# Side-chain swaps in an antibody against CwlK

The target is the peptidoglycan L-alanyl-D-glutamate endopeptidase CwlK from Bacillus subtilis: EWHSQNALQDMPVPSDLHPIVKQNADALKAAAANKGIDVVITEGFRSFKEQDELYKQGRTKKGNIVTYARGGESYHNYGLAIDFALQKKDGSIIWDMEYDGNQNGKSDWLEVVEIAKTLGFEWGGDWKRFKDYPHLEMIPN

The starting antibody Fv, with its heavy (HC) and light (LC) chains each numbered sequentially: VH: QVQLVQSGAEVKKPGASVKVSCKAFGYNFLKSMIHWVRQAPGQGLEWVGWINIYYGVEKYAQKFQGRVTMTRDTSISTAYMELSRLRSDDTAVYYCARALSYEGIPVIDVWGQGTMVTVSS VL: DIQMTQSPSSVSASVGDRVTIACRASQDIYDDLNWYQQRPGKAPQLLIYAADNLESGVPSRFSGSGSGTDFTLTINSLQPEDFATYYCQQSYDETFTFGGGTKLEIK

Backbone model:
Amino acid sequence: EWHSQNALQDMPVPSDLHPIVKQNADALKAAAANKGIDVVITEGFRSFKEQDELYKQGRTKKGNIVTYARGGESYHNYGLAIDFALQKKDGSIIWDMEYDGNQNGKSDWLEVVEIAKTLGFEWGGDWKRFKDYPHLEMIPN
Amino acid sequence: QVQLVQSGAEVKKPGASVKVSCKAFGYNFLKSMIHWVRQAPGQGLEWVGWINIYYGVEKYAQKFQGRVTMTRDTSISTAYMELSRLRSDDTAVYYCARALSYEGIPVIDVWGQGTMVTVSS
Amino acid sequence: DIQMTQSPSSVSASVGDRVTIACRASQDIYDDLNWYQQRPGKAPQLLIYAADNLESGVPSRFSGSGSGTDFTLTINSLQPEDFATYYCQQSYDETFTFGGGTKLEIK
């Protein structure tokens, strides 16, 4: 039983993607494939502990800062977010937002984002304080 | 016009409990965390805890663990903080405040007007 | 808990002055520092996030700098409305500690 217009009850912290988010992630991949774009989901559910480990990058661990969210502060920790990337036919992962693999004059990445928005996802690339271009999130109602 | 509107001032005796409400307007309440921060008269700001609105998951400052409970009612876009076994040094203005953008920077960006809680014999 | 020490505790300055306020963390907090302004009788308002990022709608005369343990808030060309108490706040760990505040009085 998932959330509706009624008052939400306290719920245990989930260990997997919300069923609606999973369903729409699958729909996203299918719709993108119809446009000649192969999408891979690179991250889904992330536990509080996993989030805390990611938070350490660029702080106690080497690398660039990739998140300002600790455990419990990311929608990944509640199964309400996914990260995506593009994939070539040979299996290599494409992180390039200018890539136009279907050769229609548009960014494949942005076409995926457009489809995601029609499915009810919000995009981390639209955030004003710290952009996260792979990030899609959804609050099922 | 994002806004948090809190319940009115409270006067309590030591040993009692208080429950402060915080009603959200102008944004999707489910997309937020609500922090609670207090300020004793003439003093600085002290963090009390937060609640994730969608799942109702809370974290409390160690000092308040066991005395504070944070809840919410999503049908009326309202968060609550209840503090029990009040002492005179709990006298403070209690603020609720919003943090949005879990994968951005989850900084407190909008504050309620504050609720004065006075604990005296 | 991570201790956040602000200095000075108060400062008097004139309209048009440049004022700097210091905040020191008891340990490395990287860039996880925010600045708030609290005008008398009002709730705090966010000024600066992640050490040096100006919140939308905040005048450009405000700026933040620093990383690690030492941070500075600067107000260029002080205005009458800047009379307030300023707080730094670390968001590096779960304690979310605020500094003791700096009261800015304008003469």

All structures and binding effects here are computed predictions, not measurements.

## HC CDR3 and target residues 127 to 130

The first variant combines HC Y102S and E103H, and predicted binding stays about the same. Neither original residue engages the target much, whereas the serine's backbone hydrogen-bonds to target W127 and the histidine's pairs with target R129 and F130. A few contacts disappear elsewhere, perhaps offsetting these, and the starting design stays in place.

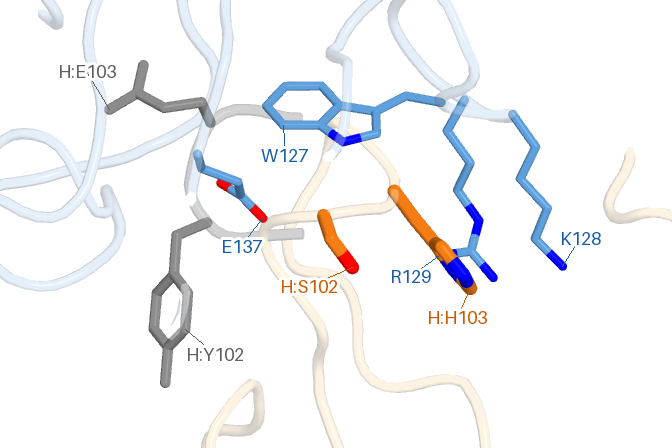
HC Y102S and E103H are overlaid near target W127, K128 and R129, with old side chains gray, new ones orange and target residues blue. These views use one predicted model apiece and draw its polar contacts as dashes; the discussion ignores those that don't recur across predictions.

HC S101I with LC Y49E is predicted to weaken binding greatly. Beforehand, HC S101 grazes target W127 and LC Y49 rests against target R129. The variant cannot be placed reliably on the target, so contacts offer no explanation.

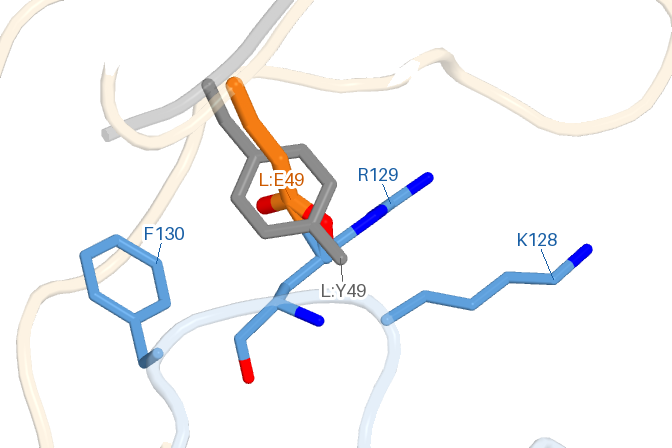
LC Y49E is overlaid near target K128, R129 and F130.

## HC CDR2 and the two CDR3 loops

Pairing HC Y54S with LC D93W leaves the modelled interface about as good as before. Serine gives up the tyrosine's contacts with target H3, L8, L80 and P140, while the tryptophan's backbone bonds to target R70. HC K31 also gains a salt bridge to target E137, which may help compensate. Neither swap is kept.

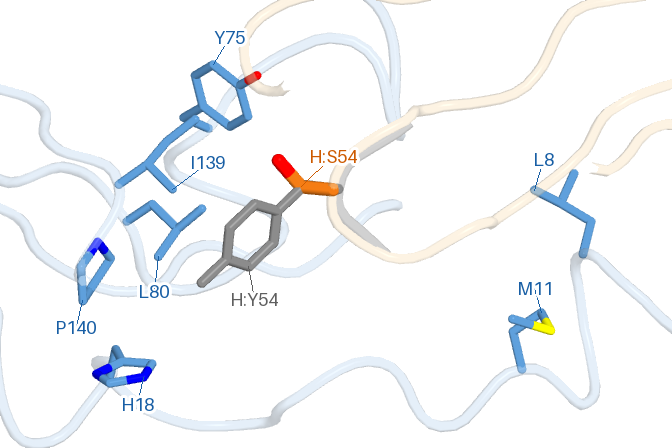
HC Y54S is shown with target L8, L80, I139 and P140.

HC V107Q alone is expected neither to help nor to hurt, and is set aside. It trades valine's packing against target R129 for a backbone hydrogen bond to the same residue, apparently an even exchange.

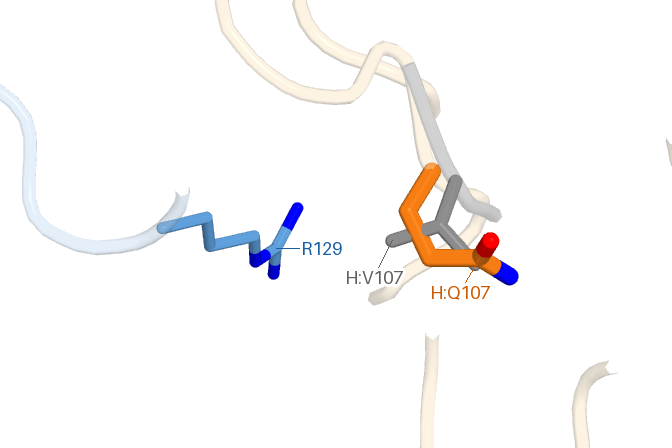
HC V107Q sits beside target R129.

With HC Y102S and LC E94G, the modelled interface improves, making this the best design so far. The serine's backbone again bonds to target W127, and neighbouring HC E103 settles against target K128. LC position 94 only skims target R70 before and after. Since the serine brought no net gain in the first variant, the benefit may depend on the accompanying swap.

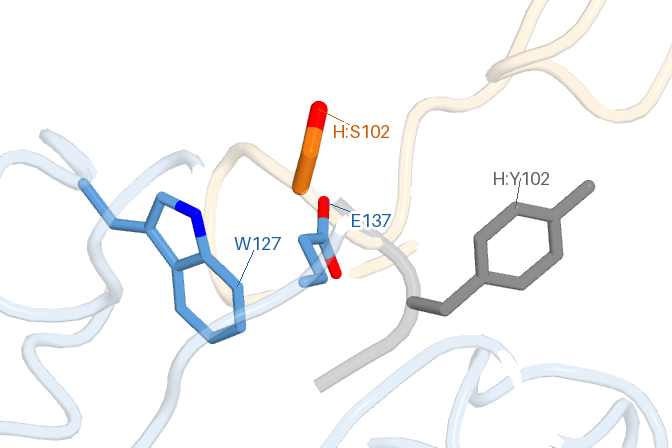
HC Y102S is overlaid near target W127 and E137.

Adding HC N52F is predicted to strengthen binding, and it carries forward. Asparagine touches only target Y78, while phenylalanine reaches Y75 and L80 too. A large nonpolar ring probably suits this patch because it buries more of the aromatic and aliphatic surface than a small amide can.

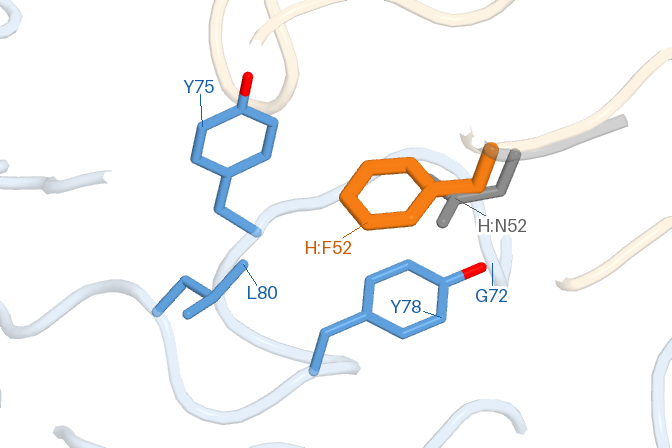
HC N52F faces target Y75, Y78 and L80.

## Around target Y68 and E73

HC P106L with LC Y49W is expected to hurt. Proline lies against target Y68 and A69, but leucine meets target E73 instead, and the binder shifts. Tryptophan keeps the tyrosine's contact with target R129. Losing proline's rigidity or adding a bulkier ring could each cause the movement.

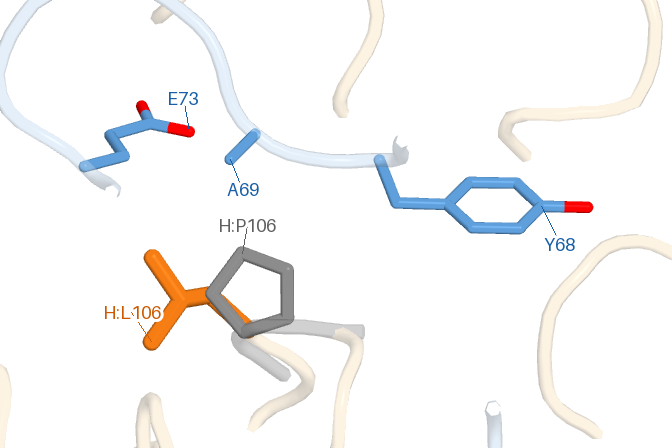
HC P106L appears with target Y68, A69 and E73.

The variant carrying HC S101M and LC F96R is predicted to bind far more tightly and becomes the best design so far. Both old residues hardly reach target E73. Now methionine extends along target E73, S74 and Y75, and arginine forms a salt bridge with E73. Giving that carboxylate a positive partner is a plausible source of the gain, though the swaps are not tested separately.

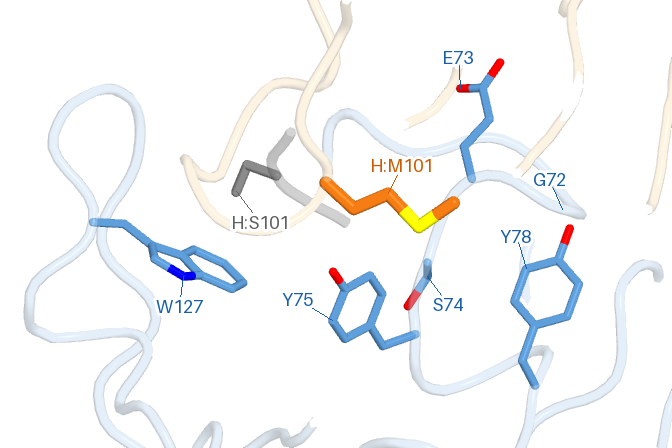
HC S101M lies by target E73, S74 and Y75.

The modelled interface deteriorates with HC I105D and LC D32N. The new aspartate still touches target Y68 and F130 but loses R129, and it puts a charge against aromatic rings. The asparagine keeps a hydrogen bond to target Y55 while forfeiting the salt bridge to target R59. Either change could be costly.

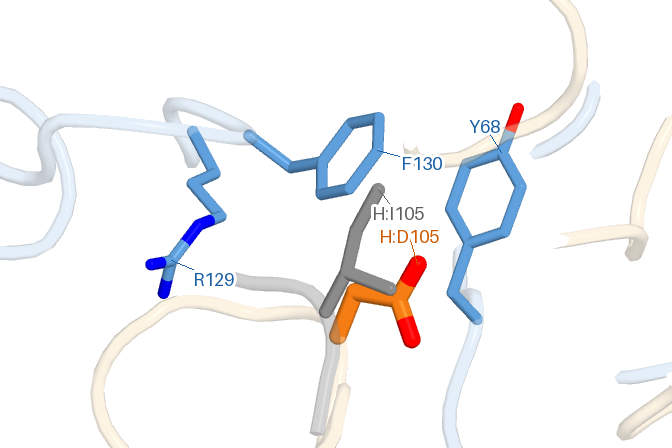
HC I105D is shown among target Y68, R129 and F130.

Together, HC P106A, LC Y49W and LC G94K are predicted to weaken binding. Alanine loses proline's contacts with target Y68 and E73, tryptophan stays on target R129, and lysine finds no stable partner. The binder shifts again, but HC 106 and LC 49 have again changed together, so their effects remain entangled.

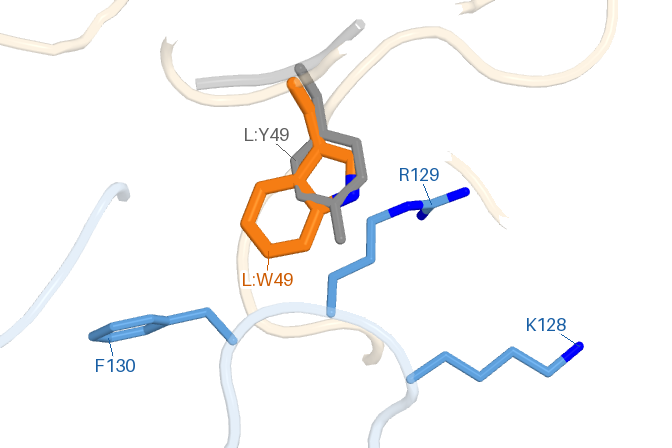
LC Y49W sits near target K128, R129 and F130.

## The middle of HC CDR3, with LC CDR3

HC E103D plus LC D93G makes little difference to predicted binding and is not retained. The shorter acid gains a salt bridge to target R129 but drops hydrogen bonds to the backbone of target K128 and F130. LC position 93 remains at the fringe of target R70.

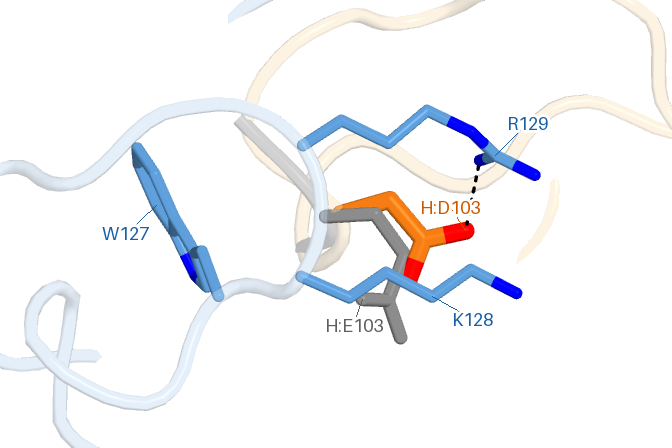
HC E103D appears beside target W127, K128 and R129.

Predicted binding also holds level with HC G104I and LC Y92V, so the best design so far is unchanged. Isoleucine reaches target T67, W127, F130 and D132, where glycine makes scant contact. Valine loses the tyrosine's contact with target R59, however, and HC S102 and E103 lose hydrogen bonds, possibly cancelling the added packing.

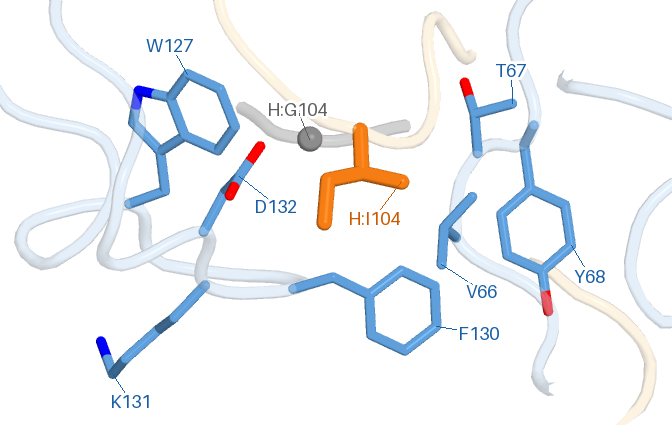
HC G104I is drawn with target T67, Y68, W127, F130 and D132.

## Target residues 72 to 80 and their surroundings

HC M33H, HC M101S and LC D31N are expected to help slightly, and all carry forward. Histidine keeps the contact with target E73 and adds a hydrogen bond to the backbone of target G72. The restored serine bonds to the backbone of target E73 and still touches Y75, while LC position 31 stays peripheral. Methionine at HC 101 therefore seems dispensable in this setting.

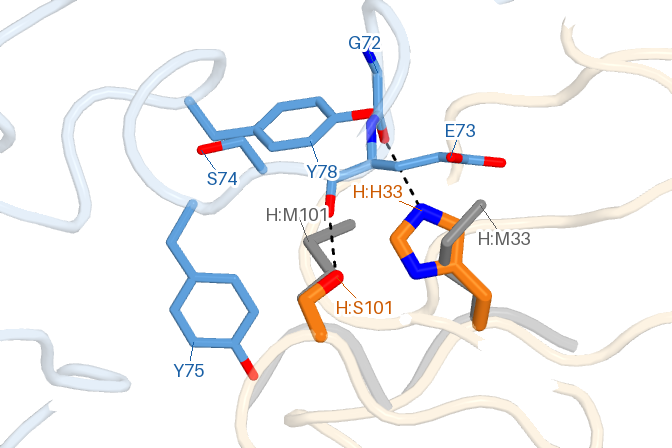
HC M101S and M33H lie near target G72, E73 and Y75.

A variant with HC W50R, Y54F and S101R is predicted to bind more weakly. HC R50 exchanges tryptophan's contact with target G72 for a salt bridge to E73. Phenylalanine loses hydrogen bonds to target H18 and P140, and HC R101 loses serine's bond to target E73. With LC R96 already serving that acid, more arginines may crowd the site with bulk and charge.

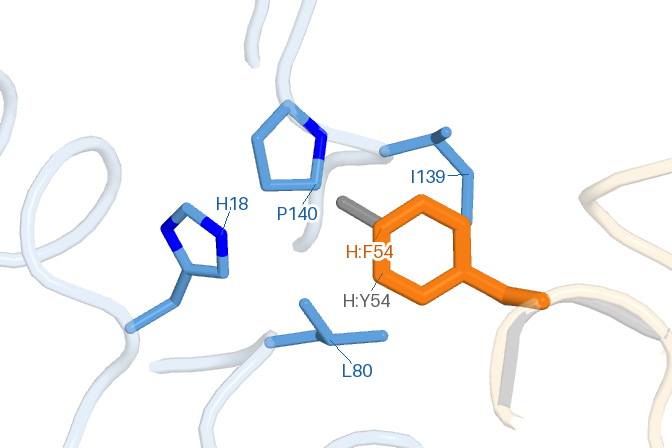
HC Y54F is shown with target H18, L80, I139 and P140.

Combining HC V57I and LC R96N is expected to hurt. Isoleucine keeps target Y78 and trades F48 for W2, L8 and V13. Asparagine hydrogen-bonds to target R70, but the salt bridge to target E73 is gone, as are the contacts of HC S101. This fits an important role for the arginine without isolating it.

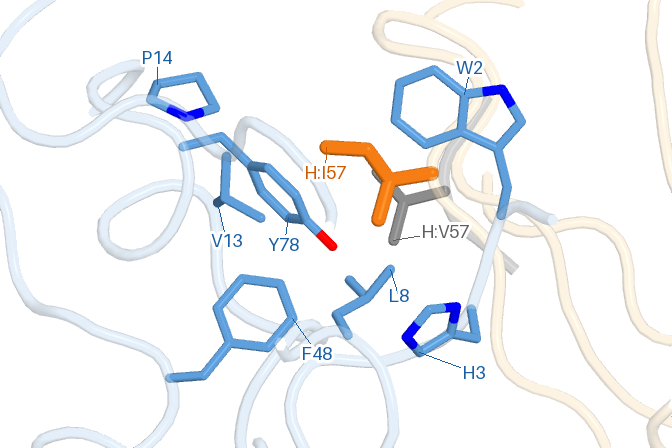
HC V57I sits among target W2, L8, V13, F48 and Y78.

## The patches at target I139 and R129

HC Y54F with LC Y92M leaves predicted binding essentially unchanged and is not adopted. Phenylalanine loses the tyrosine's hydrogen bonds but still covers target L80, I139 and P140. Methionine keeps target Y55 and R70 while releasing R59. This tolerance suggests that the arginines were the likelier problem when HC Y54F appeared earlier.

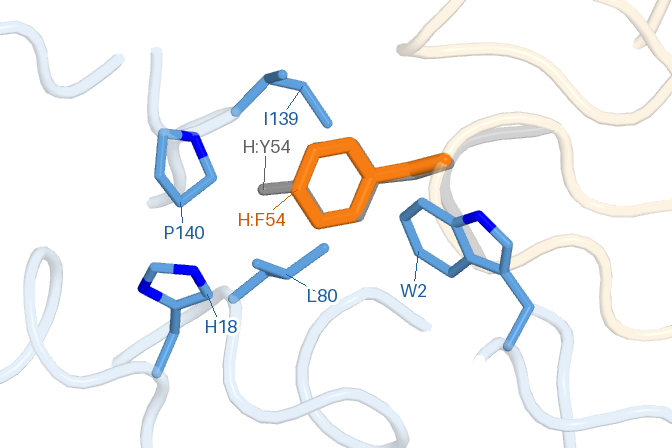
HC Y54F appears near target W2, H18, L80, I139 and P140.

The charge reversal HC E103K is predicted to be roughly neutral, and glutamate stays. Lysine brings a positive charge close to target R129, yet the backbone-to-backbone hydrogen bond with that residue survives. The main chain may matter more here than the side chain.

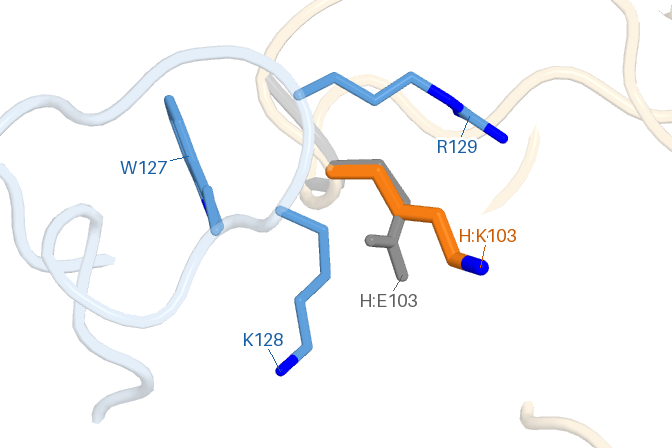
HC E103K lies beside target W127, K128 and R129.

With HC L30S and Y54M, the modelled interface neither improves nor deteriorates, and neither swap is kept. Serine largely lets go of target I139, while methionine preserves the packing against target L80, I139 and P140 without the tyrosine's hydrogen bonds. This patch appears undemanding.

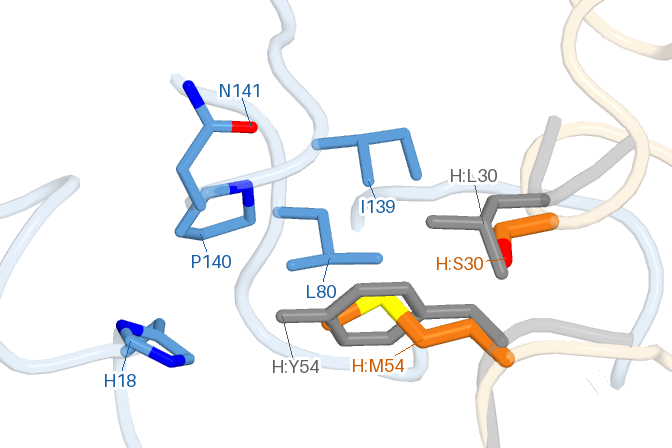
HC Y54M and L30S are drawn with target H18, L80, I139 and P140.

## Target residues 68 to 73

HC W50Y with HC P106I is predicted to weaken binding sharply. Tyrosine meets target E73 in place of G72, and isoleucine retains only A69 from proline's contacts with target Y68, A69 and E73. HC S101 and S102 also lose hydrogen bonds, suggesting a wider disturbance of the loop.

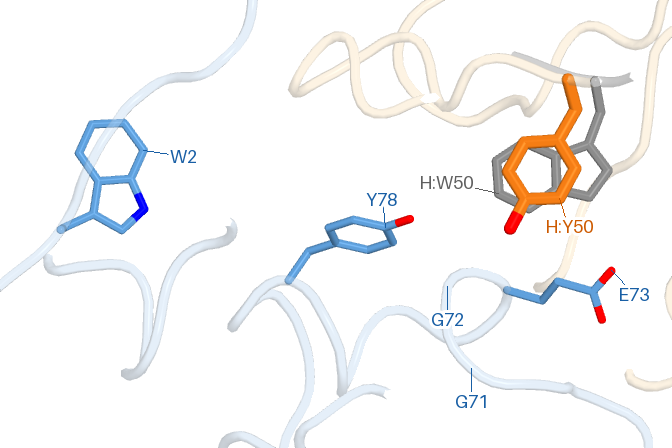
HC W50Y is shown near target G71, G72, E73 and Y78.

## What CwlK wants from a binder

The best design overall carries HC M33H, N52F and Y102S with LC D31N, E94G and F96R, and is predicted to bind far more tightly than the start: VH: QVQLVQSGAEVKKPGASVKVSCKAFGYNFLKSHIHWVRQAPGQGLEWVGWIFIYYGVEKYAQKFQGRVTMTRDTSISTAYMELSRLRSDDTAVYYCARALSSEGIPVIDVWGQGTMVTVSS VL: DIQMTQSPSSVSASVGDRVTIACRASQDIYNDLNWYQQRPGKAPQLLIYAADNLESGVPSRFSGSGSGTDFTLTINSLQPEDFATYYCQQSYDGTRTFGGGTKLEIK

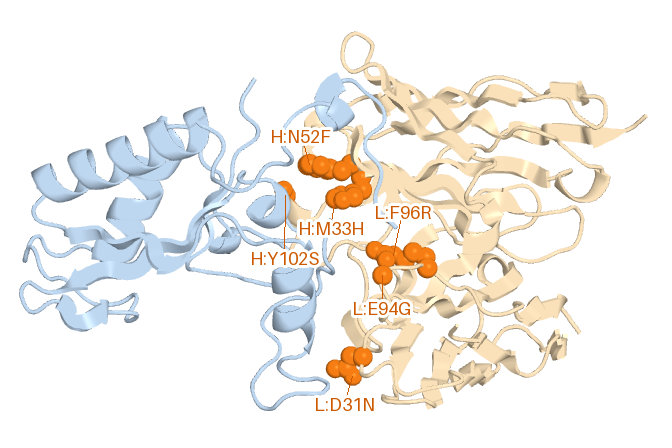
The final complex shows the target in pale blue and the binder in pale orange, with side chains that differ from the start as orange spheres.

The predictions favor phenylalanine at HC 52 against target Y75, Y78 and L80, the one gain traced to a single swap. Around target G72 and E73, they favor arginine at LC 96 for a salt bridge and, more tentatively, hydrogen-bonding residues such as HC H33 and S101. Small residues at HC 102 and LC 94 are favored as a pair.

The preferred design also keeps nonpolar HC I105 and P106 against target Y68, HC W50 against target G72 and LC Y49 against target R129. Acids meet the target's arginines: LC D32 pairs with R59, and HC D109 and LC E55 with R129. By contrast, HC 54 and 103 tolerate varied side chains.

The predictions argue against crowding extra arginines around target E73, removing the salt bridges at LC 32 or 96, or replacing HC W50, HC I105, HC P106 or LC Y49, although each warning rests on combined swaps.